Biochemist: The target is a FeoA family protein from Halanaerobium, with this sequence: MQLQKKLSLKNIPENSEAEILYVPEHSLLAPLGLRKGKKIKILSSQAWNGPLVVEIEGRQIALAKDIAKDILVRHEVLTHAAI

The starting antibody Fv is: VH: QVQLPESGPRLVKPSETLSLTCSVSGESITASNVAWTWIRQHPGKGLEWIGNITHGIGVNYSPSLKTRLTISIDTSKNQFYLRLNSATAADTAVYYCARIKGIPLPSGGTVYVIDVWGQGTTVTVSS VL: DIVMTQSPLSLPVTPGEPASISCRSSQSLLGSDGNTYLDWYLQKPGQSPQLLIYLVSNRFSGVPDRFSGSGSGTYFTLKISRVEAEDVGVYYCMQSLDGSWTFGQGTKVEIK

In silico complex, binder last:
């Protein structure tokens, strides 16, 4: 059984997929393709303050991590067969 | 009044880098609620989006160009740039820089449109 | 990429008569927020493009009310109720649903 968790995009591990649940309404994220309901994959998430590199709609984009922290996603977390 | 003149060499040789500058006047390039974009128009064809950049947020490239394309901002000069490496004749076009602006909706959301365009500059890639 | 297909590609018009341009997308332009992300631009001869209509039917500031847009899903129409000489140029539909914005091929409107 898989559990889905609402998380900040900044904290999603590399090679993980997520679905965007919320983007700030005053943000310029729509021109990057970041809208509610879109599927997104984390390609690179270095521990340093470099950008988060993501794949969305077959495009790779670089996103500032302090912007990514305000984007909420639904992400599959580690699961077990119990609950 | 926002104006977006494009500048750069009008003739580029094949395999060289196509480099253009958009000089933003009448507004700070770091203004909130705006992003900056490059769009081109091939001879006898329609418009093709190239990419966009928002200061402090991110950059987005057309998939067909992403391996050759760099878009960047220099806030001190109030300019943003297009670099397209390894130019070919297929890159011959009129190049526009433009502003993406948020329009508030009655519903409380925001839609983003291209509301200001530069005059365009023709770049020919030819030996 | 979402493919935008316009019809017709050339539209000769007589001033005072209506004109209609269609645009079809390869997939629905309806977003999860309920908005439909279809815009119309006009490029007059010798000029840069200018925004006419956003989100299917909203006229941009300064656009005359003889321009109207309609449609949903994958099929959209721009109408000019009474064409004027200043309306000549190339009309483009454009989708802004995904981050890879794509334009139609353009419809050239000219006085016959």
């Amino acid at each position: 059984m898989q559990l889905q968790k609402k998380l900040s995009l900044k904290n999603i591990p590399e090679n993980s997929e997520a679905e965007i649940l919320y983007v700030p309404e005053h943000s310029l994220l729509a021109p990057l393709g970041l809208r509610k309901g879109k599927k997104i994959k984390i390609l690179s998430s270095q521990a340093w303050n470099g950008p988060l590199v993501v794949e969305i709609e077959g495009r790779q984009i670089a996103l500032a991590k302090d912007i990514a922290k305000d984007i909420l996603v639904r992400h599959e977390v580690l699961t077990h067969a119990a609950i | 009044q926002v104006q977006l003149p494009e500048s750069g060499p009008r003739l580029v040789k094949p395999s060289e880098t196509l480099s253009l500058t958009c000089s933003v006047s009448g507004e700070s390039i770091t203004a909130s609620n705006v992003a900056w974009t490059w769009i081109r128009q091939h001879p006898g064809k329609g418009l093709e989006w190239i990419g966009n950049i928002t200061h402090g947020i991110g950059v987005n490239y057309s998939p067909s160009l992403k391996t050759r394309l760099t878009i960047s901002i220099d806030t001190s000069k109030n300019q943003f740039y297009l670099r397209l490496n390894s130019a070919t004749a297929a890159d011959t076009a009129v190049y526009y820089c433009a502003r993406i602006k948020g329009i508030p909706l009655p519903s409380g959301g925001t839609v983003y449109v291209i509301d200001v365009w530069g005059q365009g500059t023709t770049v020919t890639v030819s030996s | 990429d979402i493919v935008m297909t316009q019809s017709p590609l050339s539209l000769p018009v007589t001033p005072g008569e209506p004109a209609s341009i269609s645009c079809r997308s390869s997939q629905s332009l309806l977003g999860s927020d309920g908005n439909t992300y279809l815009d119309w631009y006009l490029q007059k001869p010798g000029q840069s493009p200018q925004l006419l209509i956003y989100l299917v039917s909203n006229r941009f500031s300064g656009v005359p009310d003889r321009f109207s847009g309609s449609g949903s899903g994958t099929y959209f129409t721009l109408k000019i109720s009474r064409v004027e000489a200043e309306d000549v140029g190339v009309y483009y539909c454009m989708q802004s649903l995904d981050g890879s914005w794509t334009f139609g091929q353009g419809t050239k409107v000219e006085i016959k």

Structural biologist: Every structure and outcome here is a computed prediction, and none has been checked by experiment.

Biochemist: Numbering each chain sequentially, with H: for heavy, L: for light and no prefix for the target, what does H:A35L in CDR-H1 do?

Structural biologist: Predicted binding is stronger. The alanine only grazes Leu28, whereas leucine reaches Pro31 and Leu32, probably filling space against this nonpolar patch. Elsewhere, two hydrogen bonds to the Pro31 backbone disappear, while H:Tyr61 gains a backbone bond with Gln60 and H:Lys66 a salt bridge with Glu55. This becomes the parent, the best design so far, on which the next trial builds.

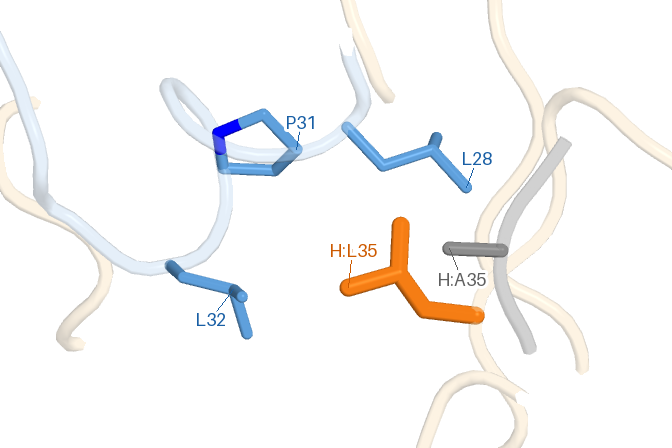
H:A35L is shown with the old side chain in gray, the new one in orange, and target residues Leu28, Pro31 and Leu32 in blue. Only one of the repeated predictions is pictured each time, with dashes for its possible hydrogen bonds; the text follows the consensus of the predictions, so the two can differ.

Biochemist: What about L:D98S, in CDR-L3?

Structural biologist: It comes out behind in the prediction, so the parent stays. The aspartate, although close to the like-charged Glu57, forms a salt bridge with Lys38 and a backbone hydrogen bond to Arg59. Serine makes neither, and the new H:Tyr61 and H:Lys66 bonds vanish too. The charge seems useful here.

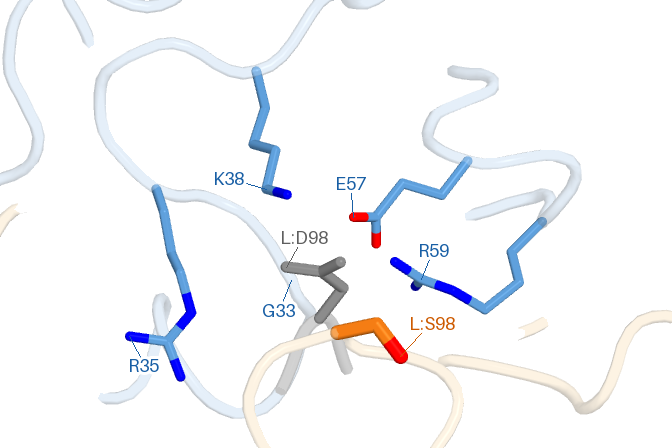
L:D98S is shown with target Arg35, Lys38, Glu57 and Arg59.

Biochemist: And L:D98E/L:G99L, in the same loop?

Structural biologist: That pair is far inferior by the score and is dropped. No reliable complex is predicted, so there are no new contacts to read. Glutamate keeps the charge but lengthens the side chain, while leucine adds bulk where glycine skims Ala30 through Gly33. Crowding is plausible, but the two effects cannot be separated.

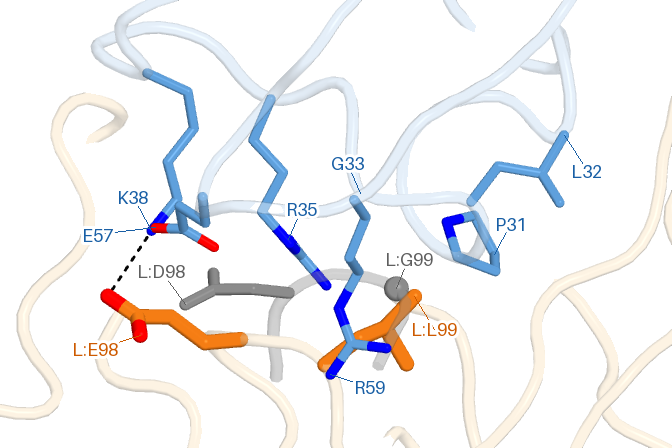
L:D98E/L:G99L is shown with target Pro31, Leu32, Gly33, Arg35 and Lys38.

Biochemist: How does L:S32W fare in CDR-L1?

Structural biologist: It comes out ahead in the prediction and joins the parent. Serine just brushes Lys36, and tryptophan just brushes Arg35. Meanwhile L:Tyr37 loses its hydrogen bond to Arg35, and H:Leu35 its contact with Leu32. These contacts do not explain the gain.

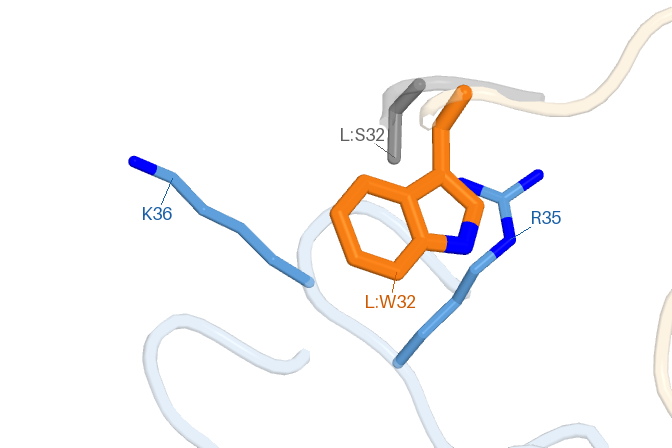
L:S32W is shown with target Arg35 and Lys36.

Biochemist: What happens with H:Y112F in CDR-H3?

Structural biologist: Predicted binding is about the same, so tyrosine stays. Phenylalanine lies against Leu28 and Pro31 just as tyrosine does, and also meets Ser27. The hydroxyl appears dispensable on this largely nonpolar surface.

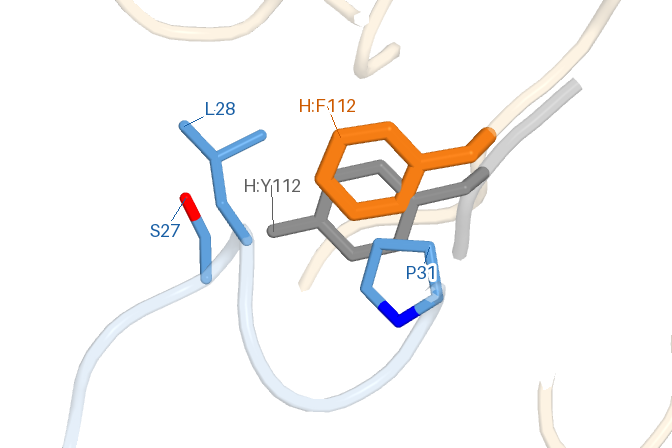
H:Y112F is shown with target Ser27, Leu28 and Pro31.

Biochemist: Suppose the trial is H:T54I/H:Y112D, spanning CDR-H2 and CDR-H3?

Structural biologist: The result is inferior by the score, and neither is kept. Isoleucine adds Leu32 to the threonine's contact with Leu28, but aspartate retains only Pro31 and lets go of Leu28. Trading a ring for a charge beside nonpolar residues is the likelier cost, though this trial does not isolate it.

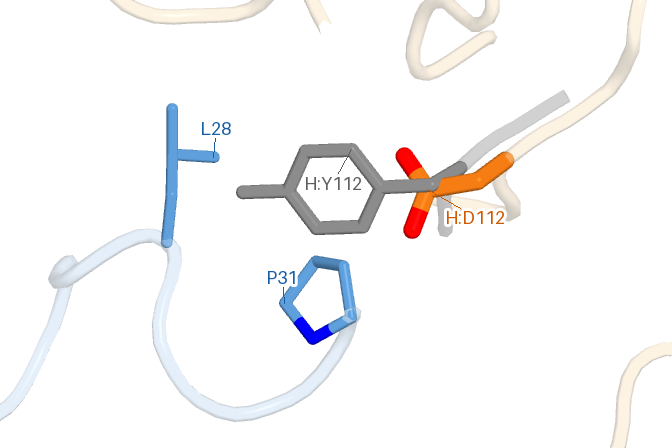
H:Y112D is shown with target Leu28 and Pro31.

Biochemist: And H:T54V/H:V59Y, both in CDR-H2?

Structural biologist: Predicted binding is stronger, and both enter the parent. H:Val54 replaces threonine's hydroxyl with a methyl and touches Leu32 as well as Leu28. H:Tyr59 preserves the backbone hydrogen bond with Ala62, rests against Gln60 and Ala62, and hydrogen bonds to Gln60. Nearby, H:Asn60 exchanges its bond to Arg59 for one to the Leu32 backbone. Better coverage of the target's helix, its strand or both could account for the gain.

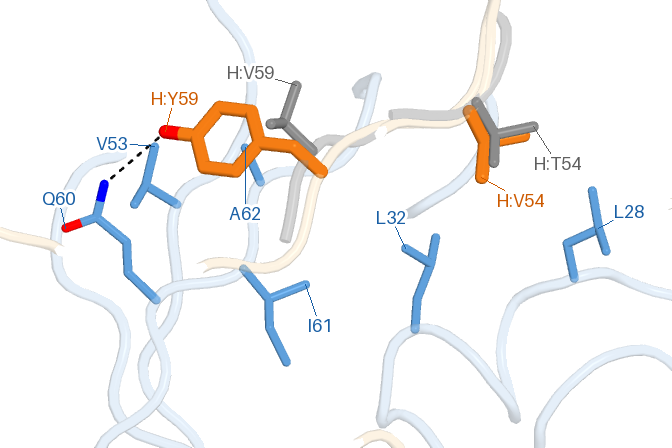
H:T54V/H:V59Y is shown with target Leu28, Leu32, Gln60 and Ala62.

Biochemist: Further along that loop, what does H:Y61D do?

Structural biologist: It falls far behind in the prediction and is discarded. Tyrosine lies against Gln60 and pairs with it backbone to backbone, while aspartate has only a glancing contact with Arg59. The bond from H:Tyr59 to Gln60 and the salt bridge from H:Lys66 to Glu55 also go. I infer that the ring helps seat this whole stretch along the target's strand.

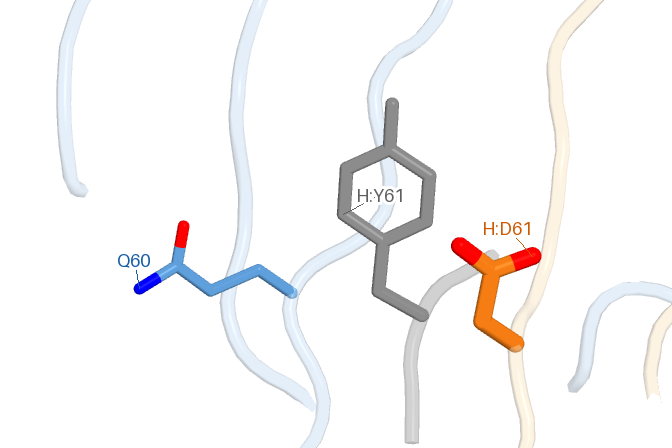
H:Y61D is shown with target Gln60.

Biochemist: What comes of L:S100R in CDR-L3?

Structural biologist: Predicted binding is weaker, so serine remains. Serine hardly reaches Arg59. Arginine gains a hydrogen bond to the Glu57 backbone, but sets its positive charge against Arg59. In addition, L:Asp98 loses the salt bridge it makes with Arg35 in the current parent. Repulsion and a disturbed loop may outweigh the added bond.

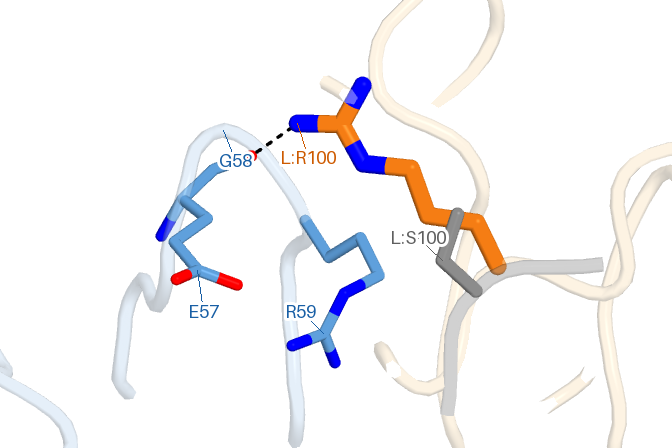
L:S100R is shown with target Glu57, Gly58 and Arg59.

Biochemist: How about H:I57M in CDR-H2?

Structural biologist: It is level with the parent by the score, and isoleucine stays. Both residues touch Leu28 and Ile67 and make a backbone hydrogen bond with Ala64. Methionine also reaches His26, Leu29 and Leu32, yet without benefit, perhaps because ordering a flexible side chain has its own cost.

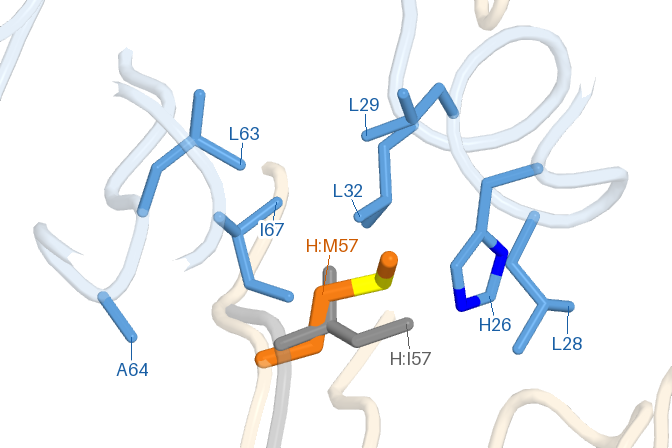
H:I57M is shown with target His26, Leu28, Leu29, Leu32, Ala64 and Ile67.

Biochemist: What does H:Y112F do on the current parent?

Structural biologist: Again the prediction is essentially unchanged, and it is not adopted. The ring still covers Leu28 and Pro31 and picks up Ser27, although H:Val54 loses touch with Leu28. Either aromatic residue seems to serve.

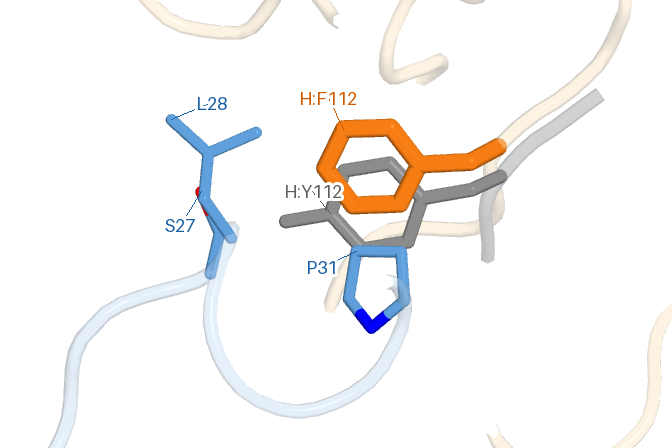
H:Y112F is shown beside Ser27, Leu28 and Pro31 of the target.

Biochemist: And H:Y59L/L:G99N, with one substitution on each chain?

Structural biologist: Predicted binding is much weaker, and the pair is set aside. The model cannot place this antibody with confidence. Leucine cannot make tyrosine's side-chain hydrogen bond to Gln60, and asparagine puts a side chain where glycine runs close to the target. Both trials replacing L:Gly99 end this way, which suggests a tight spot, but each includes another substitution.

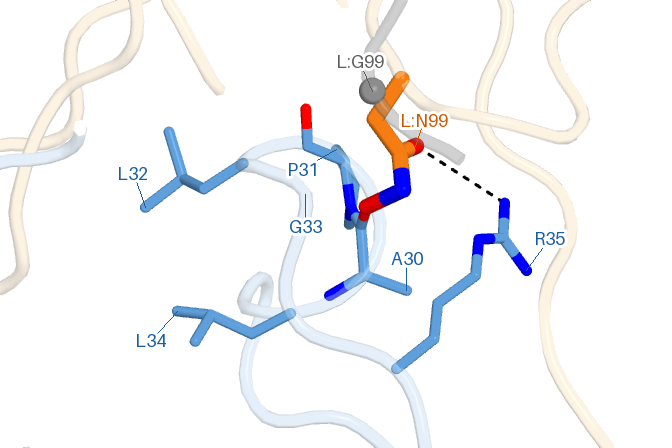
L:G99N is shown with the target stretch from Ala30 to Arg35.

Biochemist: Where does H:N52I/L:S100E, in CDR-H2 and CDR-L3, land?

Structural biologist: Behind the parent in the prediction, so it is not carried forward. Isoleucine firms up asparagine's faint contact with Leu32, and glutamate leans on Arg59 without forming a salt bridge. The added contacts leave the decline unexplained, and either substitution could be responsible.

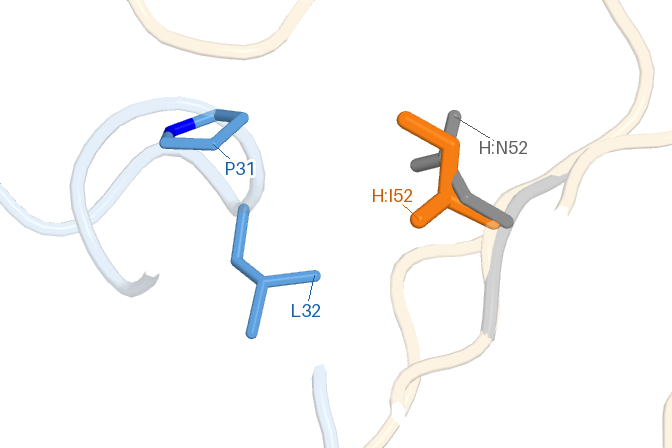
H:N52I is shown with target Pro31 and Leu32.

Biochemist: What about H:N33M/H:N60I, in CDR-H1 and CDR-H2?

Structural biologist: By the score it is far inferior, and the parent stands. Position H:33 stays at the fringe near Leu28 with either residue. At H:60, isoleucine keeps the contacts with Leu32 and Ile61 and adds Arg59, but lacks asparagine's hydrogen bond to the Leu32 backbone. H:Tyr59 also loses its bond to Gln60. I suspect the missing amide, though the methionine cannot be excluded.

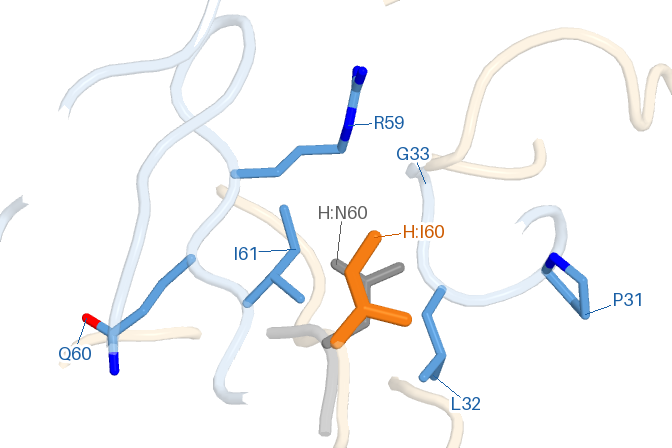
H:N60I is shown with target Leu32, Arg59, Gln60 and Ile61.

Biochemist: Back in CDR-L1, how does L:W32Q compare?

Structural biologist: The two come out about even in the prediction, so tryptophan stays. In this parent it rests against Arg35, whereas glutamine hydrogen bonds to the Lys36 backbone. One interaction apparently substitutes for the other, so a ring is not required.

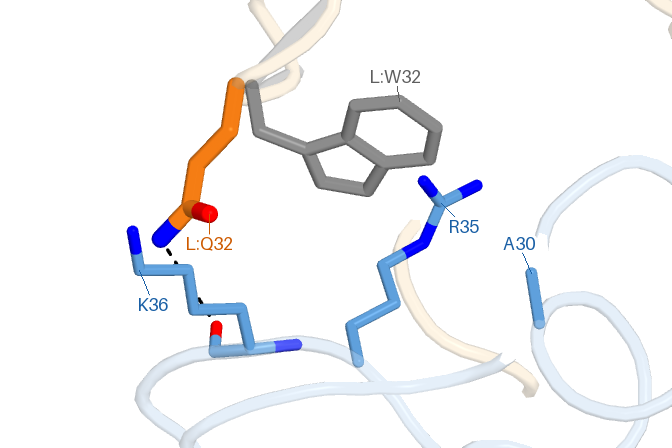
L:W32Q is shown with target Ala30, Arg35 and Lys36.

Biochemist: What is the effect of H:Y112G?

Structural biologist: Predicted binding is far weaker, and tyrosine is retained. Glycine gives up Leu28 and scarcely meets Pro31, and H:Ile57 also loses contact with Leu28. Since phenylalanine is tolerated, the ring's coverage of this patch is probably what matters, although glycine may also loosen the loop.

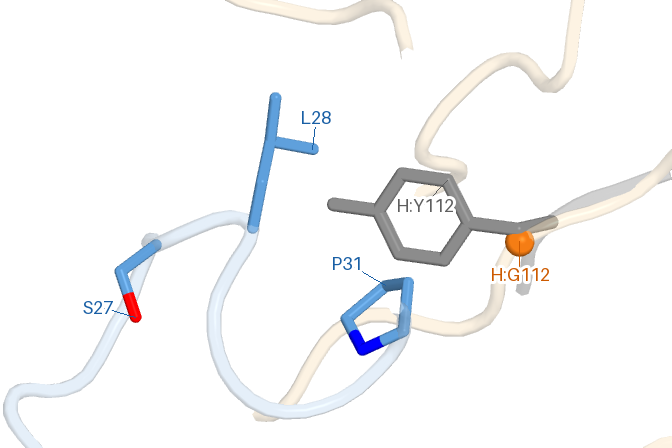
H:Y112G is shown with target Ser27, Leu28 and Pro31.

Biochemist: And H:N60Y/L:S100Q?

Structural biologist: It comes out far behind in the prediction, with no trustworthy docked structure, and is not kept. Tyrosine may be too large for the place where asparagine touches Leu32 and Ile61 and bonds to the target's backbone. However, glutamine also replaces the small serine near Arg59, and every trial enlarging that residue has fallen behind, so the cause stays open.

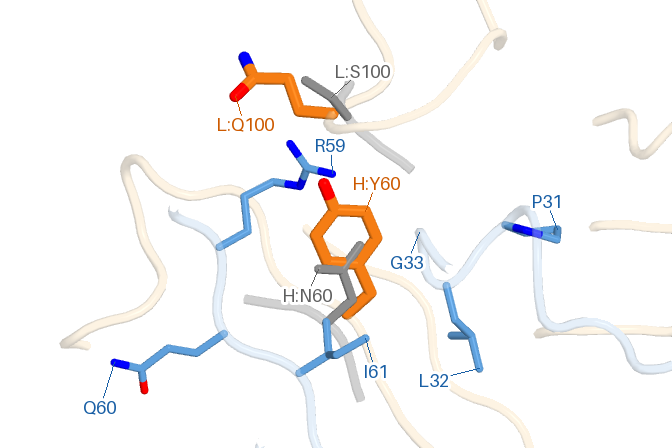
H:N60Y/L:S100Q is shown with target Leu32, Gly33, Arg59 and Ile61.

Biochemist: Which design is best overall?

Structural biologist: The one carrying H:A35L/H:T54V/H:V59Y/L:S32W. Its predicted binding is far stronger than that of the starting antibody, and its interface is modelled with confidence. Its sequence is: VH: QVQLPESGPRLVKPSETLSLTCSVSGESITASNVLWTWIRQHPGKGLEWIGNIVHGIGYNYSPSLKTRLTISIDTSKNQFYLRLNSATAADTAVYYCARIKGIPLPSGGTVYVIDVWGQGTTVTVSS VL: DIVMTQSPLSLPVTPGEPASISCRSSQSLLGWDGNTYLDWYLQKPGQSPQLLIYLVSNRFSGVPDRFSGSGSGTYFTLKISRVEAEDVGVYYCMQSLDGSWTFGQGTKVEIK

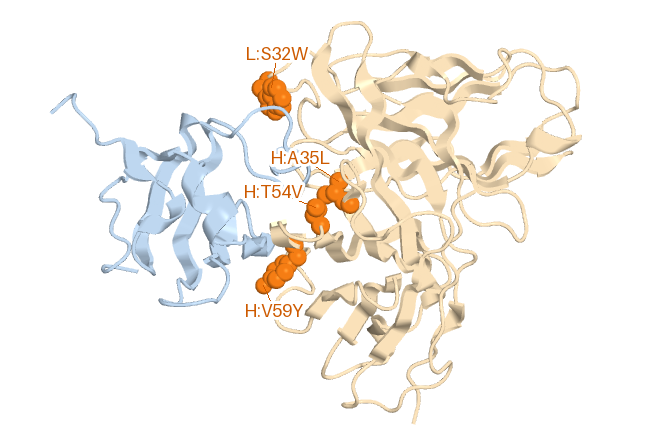
The final complex has the target in pale blue, the antibody in pale orange, and the side chains that differ from the start as orange spheres.

Biochemist: So what does this target want from a binder?

Structural biologist: The predictions favor nonpolar cover for Leu28, Pro31 and Leu32: leucine at H:35, isoleucine or methionine at H:57, and tyrosine or phenylalanine at H:112. They also favor CDR-H2 lying along the target from Gln60 to Ala64, with backbone bonds from H:57, H:59 and H:61, tyrosine at H:61, and the nearby H:Lys66 paired with Glu55. H:Val54 and H:Tyr59 help as a pair, and H:Asn60 appears to supply a compact polar link to the Leu32 backbone. On the light chain, aspartate at L:98 suits Arg35 and Lys38, while L:32 accepts tryptophan or glutamine.

The predictions argue against stripping the ring from H:61 or H:112, replacing L:Asp98 with serine, or placing arginine at L:100 beside Arg59. Replacing H:Asn60 or L:Gly99 also looks risky, although that evidence comes only from paired substitutions.